# Mutating a minibinder against a thioredoxin-like protein

The target is a thioredoxin-like fold domain-containing protein from Candidatus Altarchaeales.

Target sequence: MVKLVLYTGTNCPKCPAAHGVVEEVANELGLVNGKDYVVKNIDDEEVMIEALQNQVASTPAIVINNEVAFIGDVPSKEELLKKLK

Starting binder sequence: MRFRLRKTKEYIALTVFLDNDNIPDLILAWLKILKNGRIRERFAIAIRGKKGYTVNFVSEKTLRELAKEVAKELEEKKEFLEAFKKFMKLVNQ

In silico complex, binder last:
């Protein structure tokens, strides 16, 4: 079972693109928002702390099954698919 | 300008809000990180910028130095420094 977290922020120029890639991949793989993946905004203090505890120091960041997969950059669809296999 | 000092089971944080948007502009935190099966405690500072937050894990010494520099830029310098002292007292309990 896949558990993907996308960390975003309001002042994050790359975050809309990362969100789009996650949604494209989720659509292809049948991943359900809220069940298989979630999007969290670090503008919330509690989300920021959670991100830091996972050693996420930049957004966008993608954590898959509690392991940081991408940080500070937008993966290609193919790169993200490889991490989810 | 508002300050919020929060202690939970998971972390201690001093948060500064410069705007009325309730989005933190500065967070000073003492938090637990799980690394290689071990829990490690670290200070962190997050600073809101135009391109998102700049985050650093820092030593206590560096955090104290940064707090002094940050205080120089704040209208309520004395209030910030008092809140920082309370933050450090909570960390050292």
């Amino acid at each position: 079972m896949v558990k993907l977290v996308l960390y975003t922020g309001t002042n994050c120029p790359k975050c809309p693109a990362a969100h789009g890639v996650v949604e494209e991949v989720a659509n292809e793989l049948g991943l359900v928002n809220g069940k298989d993946y979630v999007v969290k905004n670090i503008d919330d203090e509690e989300v920021m702390i959670e991100a830091l505890q996972n050693q996420v120091a930049s957004t966008p960041a993608i954590v898959i099954n509690n392991e940081v997969a991408f940080i500070g950059d937008v993966p290609s669809k193919e790169e993200l698919l490889k991490k989810l296999k | 300008m508002r300050f919020r000092l929060r202690k939970t089971k998971e972390y201690i944080a001093l948060t500064v809000f410069l705007d009325n948007d309730n989005i933190p502009d500065l967070i000073l935190a003492w938090l637990k990180i799980l690394k290689n099966g071990r829990i490690r405690e670290r200070f962190a500072i997050a600073i809101r910028g135009k391109k998102g937050y700049t985050v650093n894990f820092v030593s206590e010494k560096t955090l104290r130095e940064l707090a002094k520099e940050v205080a120089k830029e704040l209208e309520e310098k004395k209030e910030f420094l008092e809140a920082f002292k309370k933050f450090m007292k909570l960390v050292n309990q």

All structures and binding outcomes here are computed predictions, not measurements.

1. Is predicted binding lower or higher after mutating the binder's Glu10 to Asp, Ile33 to Val and Ala44 to Leu? Lower. In the parent sequence, Ile33 rests against target Gln55, while Glu10 and Ala44 graze target Gln53 and Leu52, respectively. The mutant cannot be placed reliably on the target, so its contacts offer no explanation, and the starting design remains the parent.

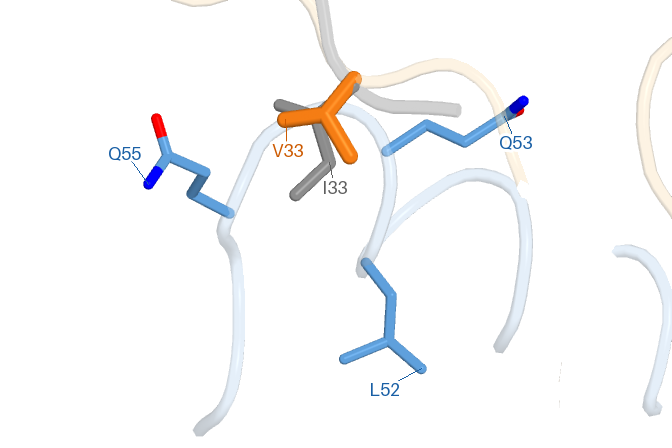
Binder Ile33 to Val near target Leu52, Gln53 and Gln55, with the old side chain gray, the new one orange and target residues blue. Throughout, dashed lines are the polar contacts of just the one model drawn; only those that persist from model to model count as bonds in the text.

2. Which direction does modelled binding move with Arg6 to Lys and Ile23 to Glu? Downward. Arg6 forms salt bridges with target Glu45 and Glu46, and Ile23 lies against target Asp43. Lysine keeps the positive charge, whereas a glutamate beside that aspartate may be repelled. This is only an inference, since the mutant's placement is uncertain.

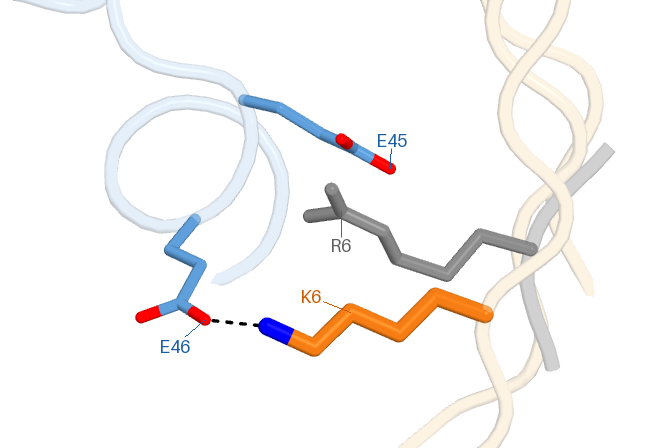
Binder Arg6 to Lys near target Glu45 and Glu46.

3. Would you regret ordering Val55 to Ile with Leu63 to Phe? No, predicted binding improves, and this mutant becomes the parent sequence. Val55 contacts target Leu52 and Ala57; isoleucine, one carbon larger, contacts target Met48 and Ala57. Residue 63 has no lasting target contact in either form. Binder Thr15 and Pro24 settle against target Glu45 as binder Arg6 and Tyr11 lose their bonds to it, and binder Arg42 gains a hydrogen bond to target Gln55. A better hydrophobic fit at position 55 is plausible, though not isolated here.

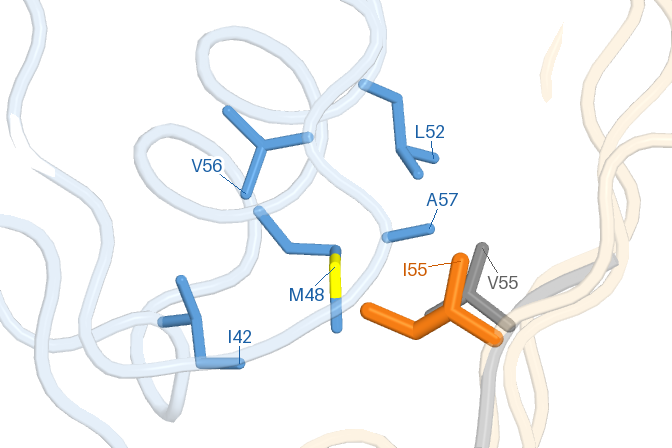
Binder Val55 to Ile near target Met48, Leu52 and Ala57.

4. What would you expect Ile23 to Lys and Ile27 to Glu to do to binding? Probably weaken it greatly, the prediction says. Lys23 stays against target Asp43 and adds a salt bridge to it. Glu27, however, puts a charge against target Met48, where isoleucine offers hydrocarbon. The cost of shielding that charge from water may outweigh the new bridge.

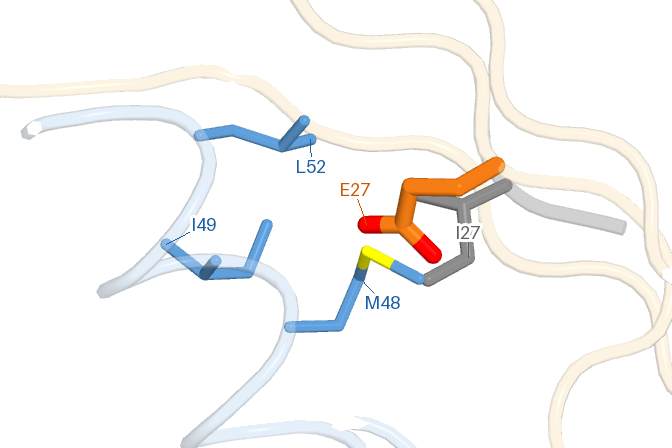
Binder Ile27 to Glu near target Met48, Ile49 and Leu52.

5. Are Ile55 to Val and Lys89 to Glu likely to make the binder stickier? No, it is predicted to be far less sticky. Val55 trades target Met48 for Leu52, and binder Arg42 loses its hydrogen bond to target Gln55. Residue 89, on a helix, has no stable target contact before or after. This supports isoleucine at 55, although the charge reversal could also matter.

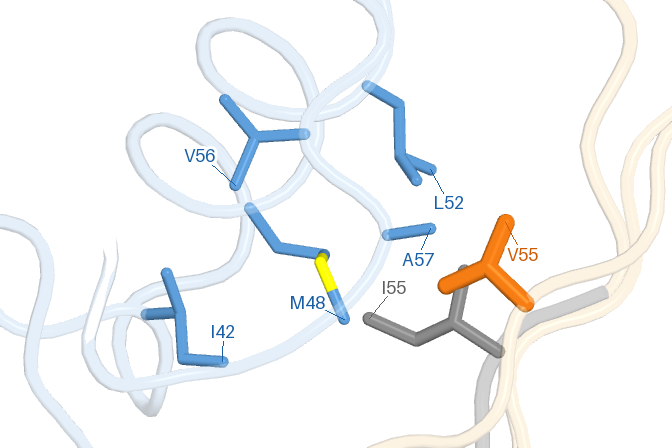
Binder Ile55 to Val near target Met48, Leu52 and Ala57.

6. Is computed binding lower or higher after Tyr11 to Met, Arg42 to Asn and Tyr53 to Leu? Much lower. In the parent sequence, Tyr11 covers target Ile49, Arg42 hydrogen-bonds to target Gln55, and Tyr53 covers target Ile42 and Met48. The mutant yields no dependable complex. Losing two aromatic rings and the arginine's reach may remove too much at once.

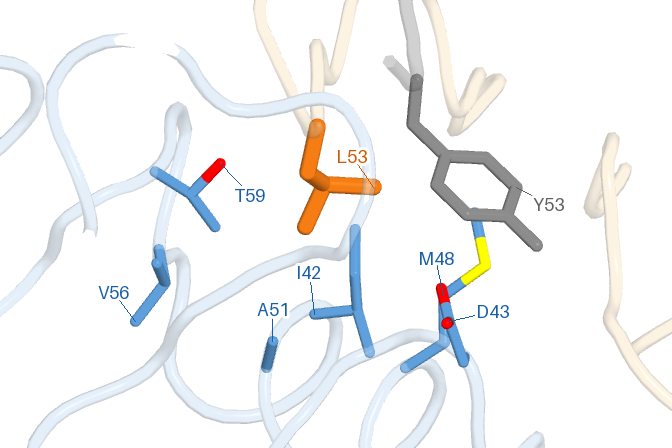
Binder Tyr53 to Leu near target Ile42, Asp43 and Met48.

7. Which way does predicted binding move with Ile27 to Val and Glu76 to Asp? Upward, and both mutations join the parent sequence. Ile27 presses on target Met48, while the smaller valine only brushes target Met48 and Ile49. Loop residue 76 makes no consistent target contact. Binder Leu31 gains contact with target Gln53, and binder Ile55 with target Leu52, so trimming one side chain may let others sit closer.

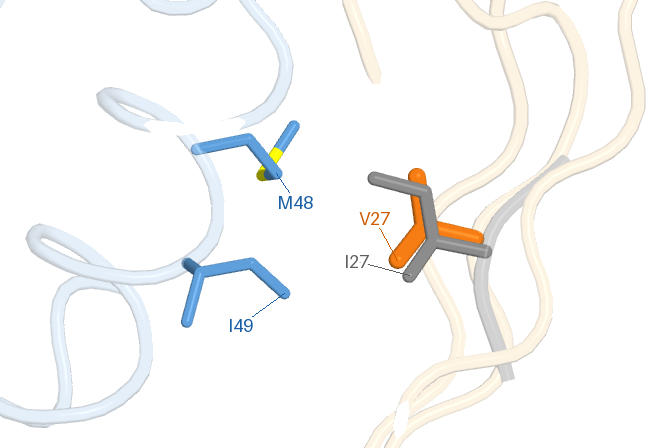
Binder Ile27 to Val near target Met48 and Ile49.

8. Is Thr15 to Arg with Tyr53 to Arg an order you would regret? Probably; predicted binding gets far worse. Thr15 hydrogen-bonds to target Glu45, and Tyr53 lies over target Ile42 and Met48. No trustworthy arrangement emerges for the mutant. Arginine may be too long for the first site or too polar for the second, despite the acidic residues nearby.

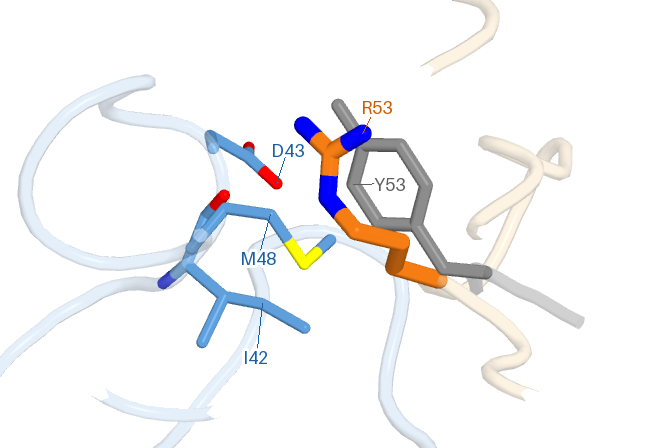
Binder Tyr53 to Arg, overlaid on the parent's pose, near target Ile42, Asp43 and Met48.

9. What should Tyr11 to Met and Tyr53 to Glu do to binding strength, if anything? They are expected to weaken it sharply. Met11 keeps the tyrosine's contact with target Ile49. Glu53 still meets target Ile42, but loses target Met48 and brings its negative charge close to target Asp43. Repulsion and lost hydrophobic cover are likely causes, though Met11 may contribute.

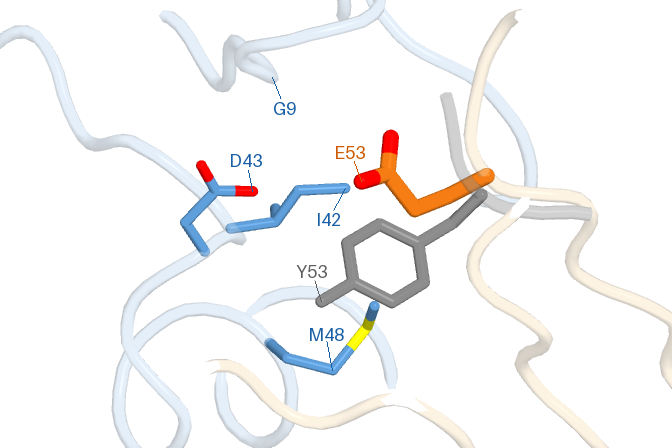
Binder Tyr53 to Glu near target Ile42, Asp43 and Met48.

10. Is the binder likely to be stickier with Tyr11 to Glu, Lys35 to Thr and Lys50 to Asn? No, far less sticky in the prediction. Tyr11 leans on target Ile49, while Lys35 and Lys50 skim target Gln55 and Asn11, respectively. The mutant's position is unresolved. Glutamate is a poor partner for isoleucine, and all three mutations make the binder more negative, which may not suit a partly acidic site.

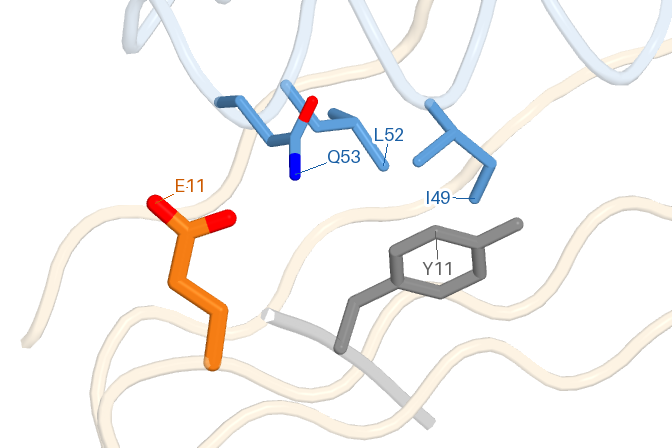
Binder Tyr11 to Glu, overlaid on the parent's pose, near target Ile49, Leu52 and Gln53.

11. Is modelled binding lower or higher after Arg6 to Met and Phe17 to Leu? Much lower. In this parent, Arg6 only just reaches target Glu45 and Glu46, and Phe17 grazes the same Glu45. Neither replacement holds a contact with the target. Such faint losses do not explain so large a drop.

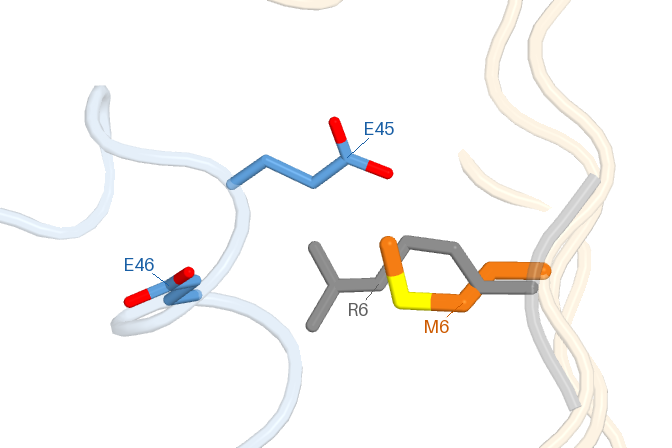
Binder Arg6 to Met near target Glu45 and Glu46.

12. Which direction does computed binding take with Leu18 to Ala, Asp21 to Ser and Asn56 to Glu? Upward, and all three are carried forward. Positions 18 and 21 lie in a loop and 56 in the fifth strand, and none engages the target steadily before or after. Binder Ile55 even loses its contact with target Leu52, so the contacts leave this gain unexplained.

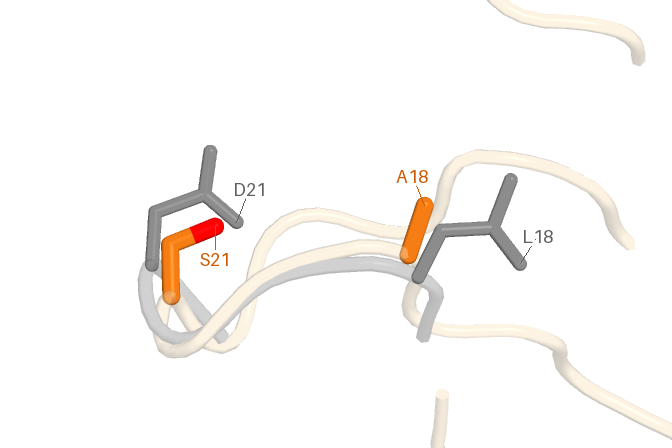
Binder Leu18 to Ala and Asp21 to Ser, with no target residue near enough to draw.

13. Would you regret ordering Leu31 to Arg with Lys51 to Val? Probably; modelled binding gets much worse. Leu31 lies against target Leu52 and Gln53. Arginine keeps the glutamine contact and hydrogen-bonds to its backbone, but leaves the leucine. Val51 sits more firmly on target Pro13 than lysine does, while binder Gly49 loses its backbone bond to target Asn11. The new contacts apparently cannot replace those lost.

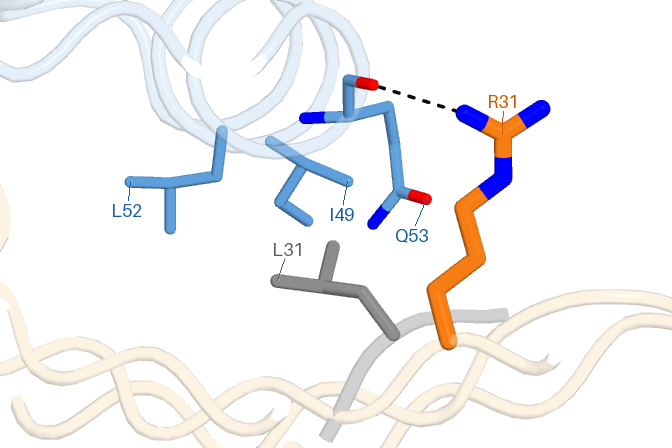
Binder Leu31 to Arg near target Ile49, Leu52 and Gln53.

14. What would you expect from Arg6 to Asn and Gly52 to Asn? Probably nothing; predicted binding is about the same, and the parent sequence stays. Arg6, which in this parent again forms salt bridges with target Glu45 and Glu46, gives way to a glancing contact. Asn52 exchanges glycine's backbone bond to target Asn11 for hydrogen bonds to target Thr59, and binder Lys51 pairs its backbone with target Cys12. Gains and losses may cancel.

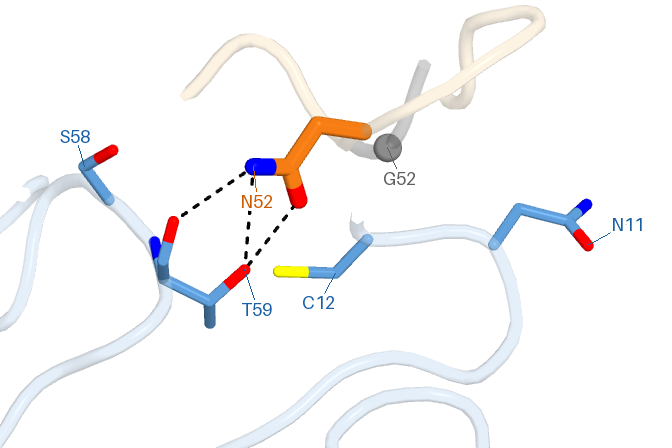
Binder Gly52 to Asn near target Asn11, Cys12 and Thr59.

15. Are Ala13 to Leu and Ile33 to Val likely to make the binder stickier? No, it is computed to be much less sticky. Ala13 scarcely reaches target Ile49, whereas leucine presses on both target Glu45 and Ile49. Val33 keeps its contacts with target Gln53 and Gln55. Yet binder Leu31 and Phe57 lose target Gln53 and Ala57, respectively, so the added bulk may disturb how the sheet sits.

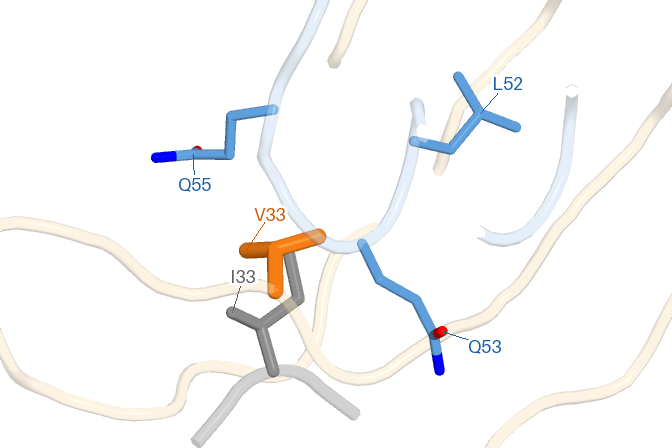
Binder Ile33 to Val near target Leu52, Gln53 and Gln55.

16. Is predicted binding lower or higher after Ala46 to Tyr, Ile55 to Val and Phe57 to Ser? Far lower. Ala46 touches target Met48, and tyrosine extends to target Ile42 and Ala57 as well. But the binder shifts, and Val55 and Ser57 hold no contact, whereas Ile55 and Phe57 together cover target Met48, Leu52 and Gln55 through Ala57. One new ring seemingly cannot make up for that surface.

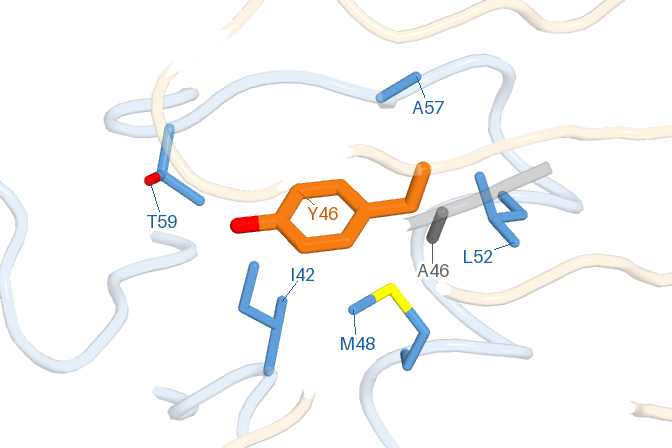
Binder Ala46 to Tyr near target Ile42, Met48 and Ala57.

17. Which way does modelled binding move with Gly52 to His and Ile55 to Trp? Steeply downward. His52 loses the backbone bond to target Asn11. Trp55 leaves target Met48, spreads over target Leu52, Gln55, Val56 and Ala57, and hydrogen-bonds to that valine's backbone. Binder Ala44 and Phe57 both lose target Leu52, suggesting that the large ring displaces its neighbors.

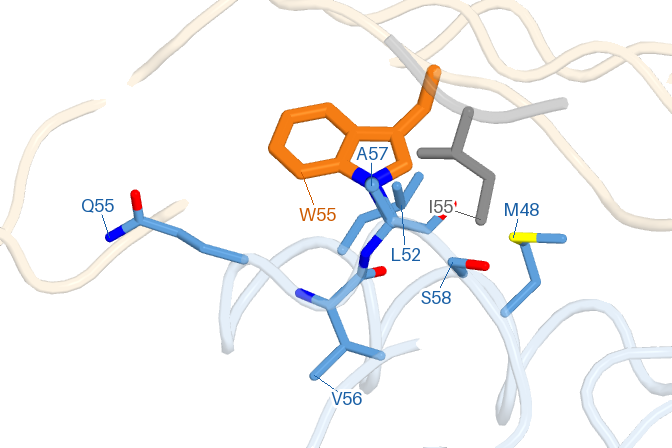
Binder Ile55 to Trp near target Met48, Leu52, Val56 and Ala57.

18. Is a mutant with Phe17 to Ser, Ala46 to Ile and Lys50 to Glu one you would regret ordering? Probably; computed binding is far worse. Ala46 already fits against target Met48, while Phe17 and Lys50 brush target Glu45 and Asn11, respectively. Branched isoleucine might crowd the methionine, but without a reliable model of the mutant complex, the cause stays open.

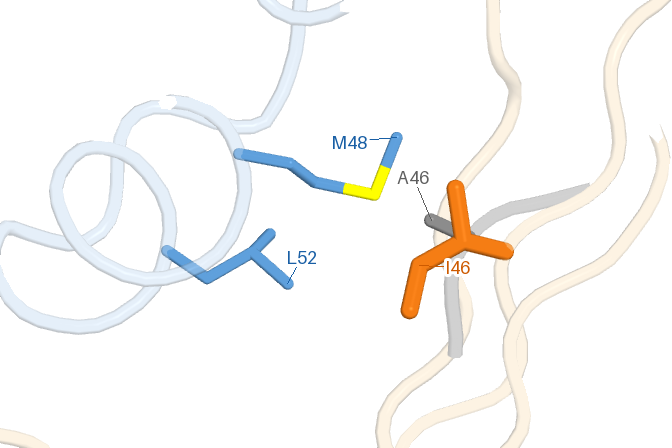
Binder Ala46 to Ile near target Met48 and Leu52.

19. What would you expect Phe17 to Met, Pro24 to Val and Gly52 to Ala to do to binding? The prediction is that they weaken it. Met17 grazes target Glu45 as phenylalanine does. Val24 keeps proline's contact there and adds a backbone bond to target Asp43. Ala52 retains its bond to target Asn11, but binder Gly49 loses its own, and binder Leu31 loses target Gln53. Replacing proline and glycine may change the shapes these loops prefer.

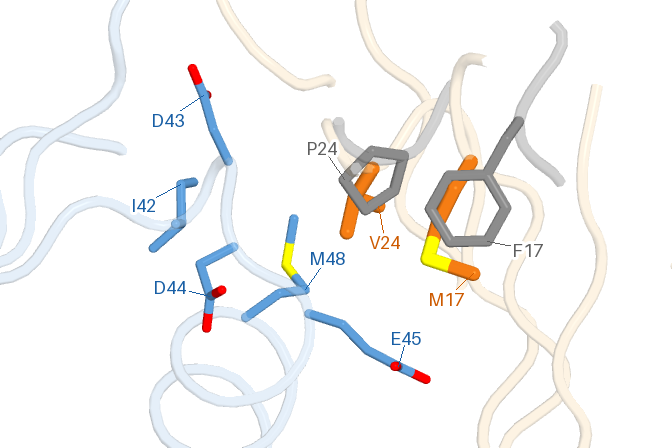
Binder Pro24 to Val and Phe17 to Met near target Asp43, Asp44 and Glu45.

The best design is mutant 12, which has a confidently modelled interface and is predicted to bind far better than the start. It carries Leu18 to Ala, Asp21 to Ser, Ile27 to Val, Val55 to Ile, Asn56 to Glu, Leu63 to Phe and Glu76 to Asp.

Final binder sequence: MRFRLRKTKEYIALTVFADNSNIPDLVLAWLKILKNGRIRERFAIAIRGKKGYTIEFVSEKTFRELAKEVAKELEDKKEFLEAFKKFMKLVNQ

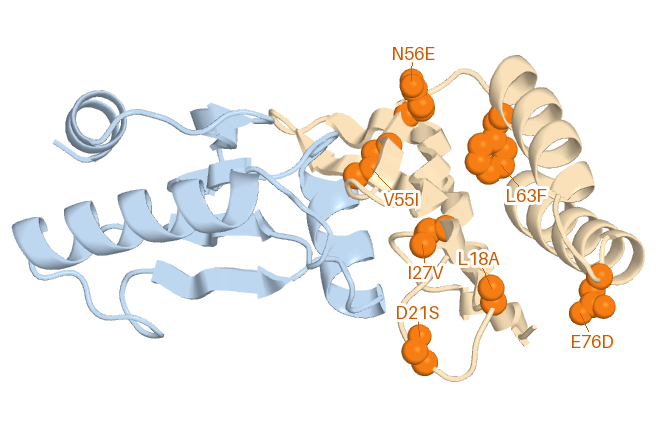
The final complex, with the target pale blue, the binder pale orange and side chains that differ from the start as orange spheres.

The predictions favor a closely fitted hydrophobic sheet over target Ile42, Met48, Ile49, Leu52 and Ala57. On the binder, that means aromatic Tyr11, Tyr53 and Phe57, aliphatic Leu31, Ile33 and Ile55, and small residues at Ala13, Val27, Ala44 and Ala46. Beside this patch, binder Arg4, Arg6 and Thr15 supply charge and hydrogen bonding to target Glu45 and Glu46, binder Ile23 and Pro24 rest on target Asp43 and Glu45, and binder Gly49 and Gly52 offer their backbones to target Asn11. Binder Arg6 and Gly52 do tolerate a joint change to asparagine.

The predictions disfavor new charges on the hydrophobic face, acidic side chains beside target Asp43, extra bulk at the binder's small positions, and either valine or tryptophan at binder position 55. Because every mutant combines mutations, each of these preferences is an inference.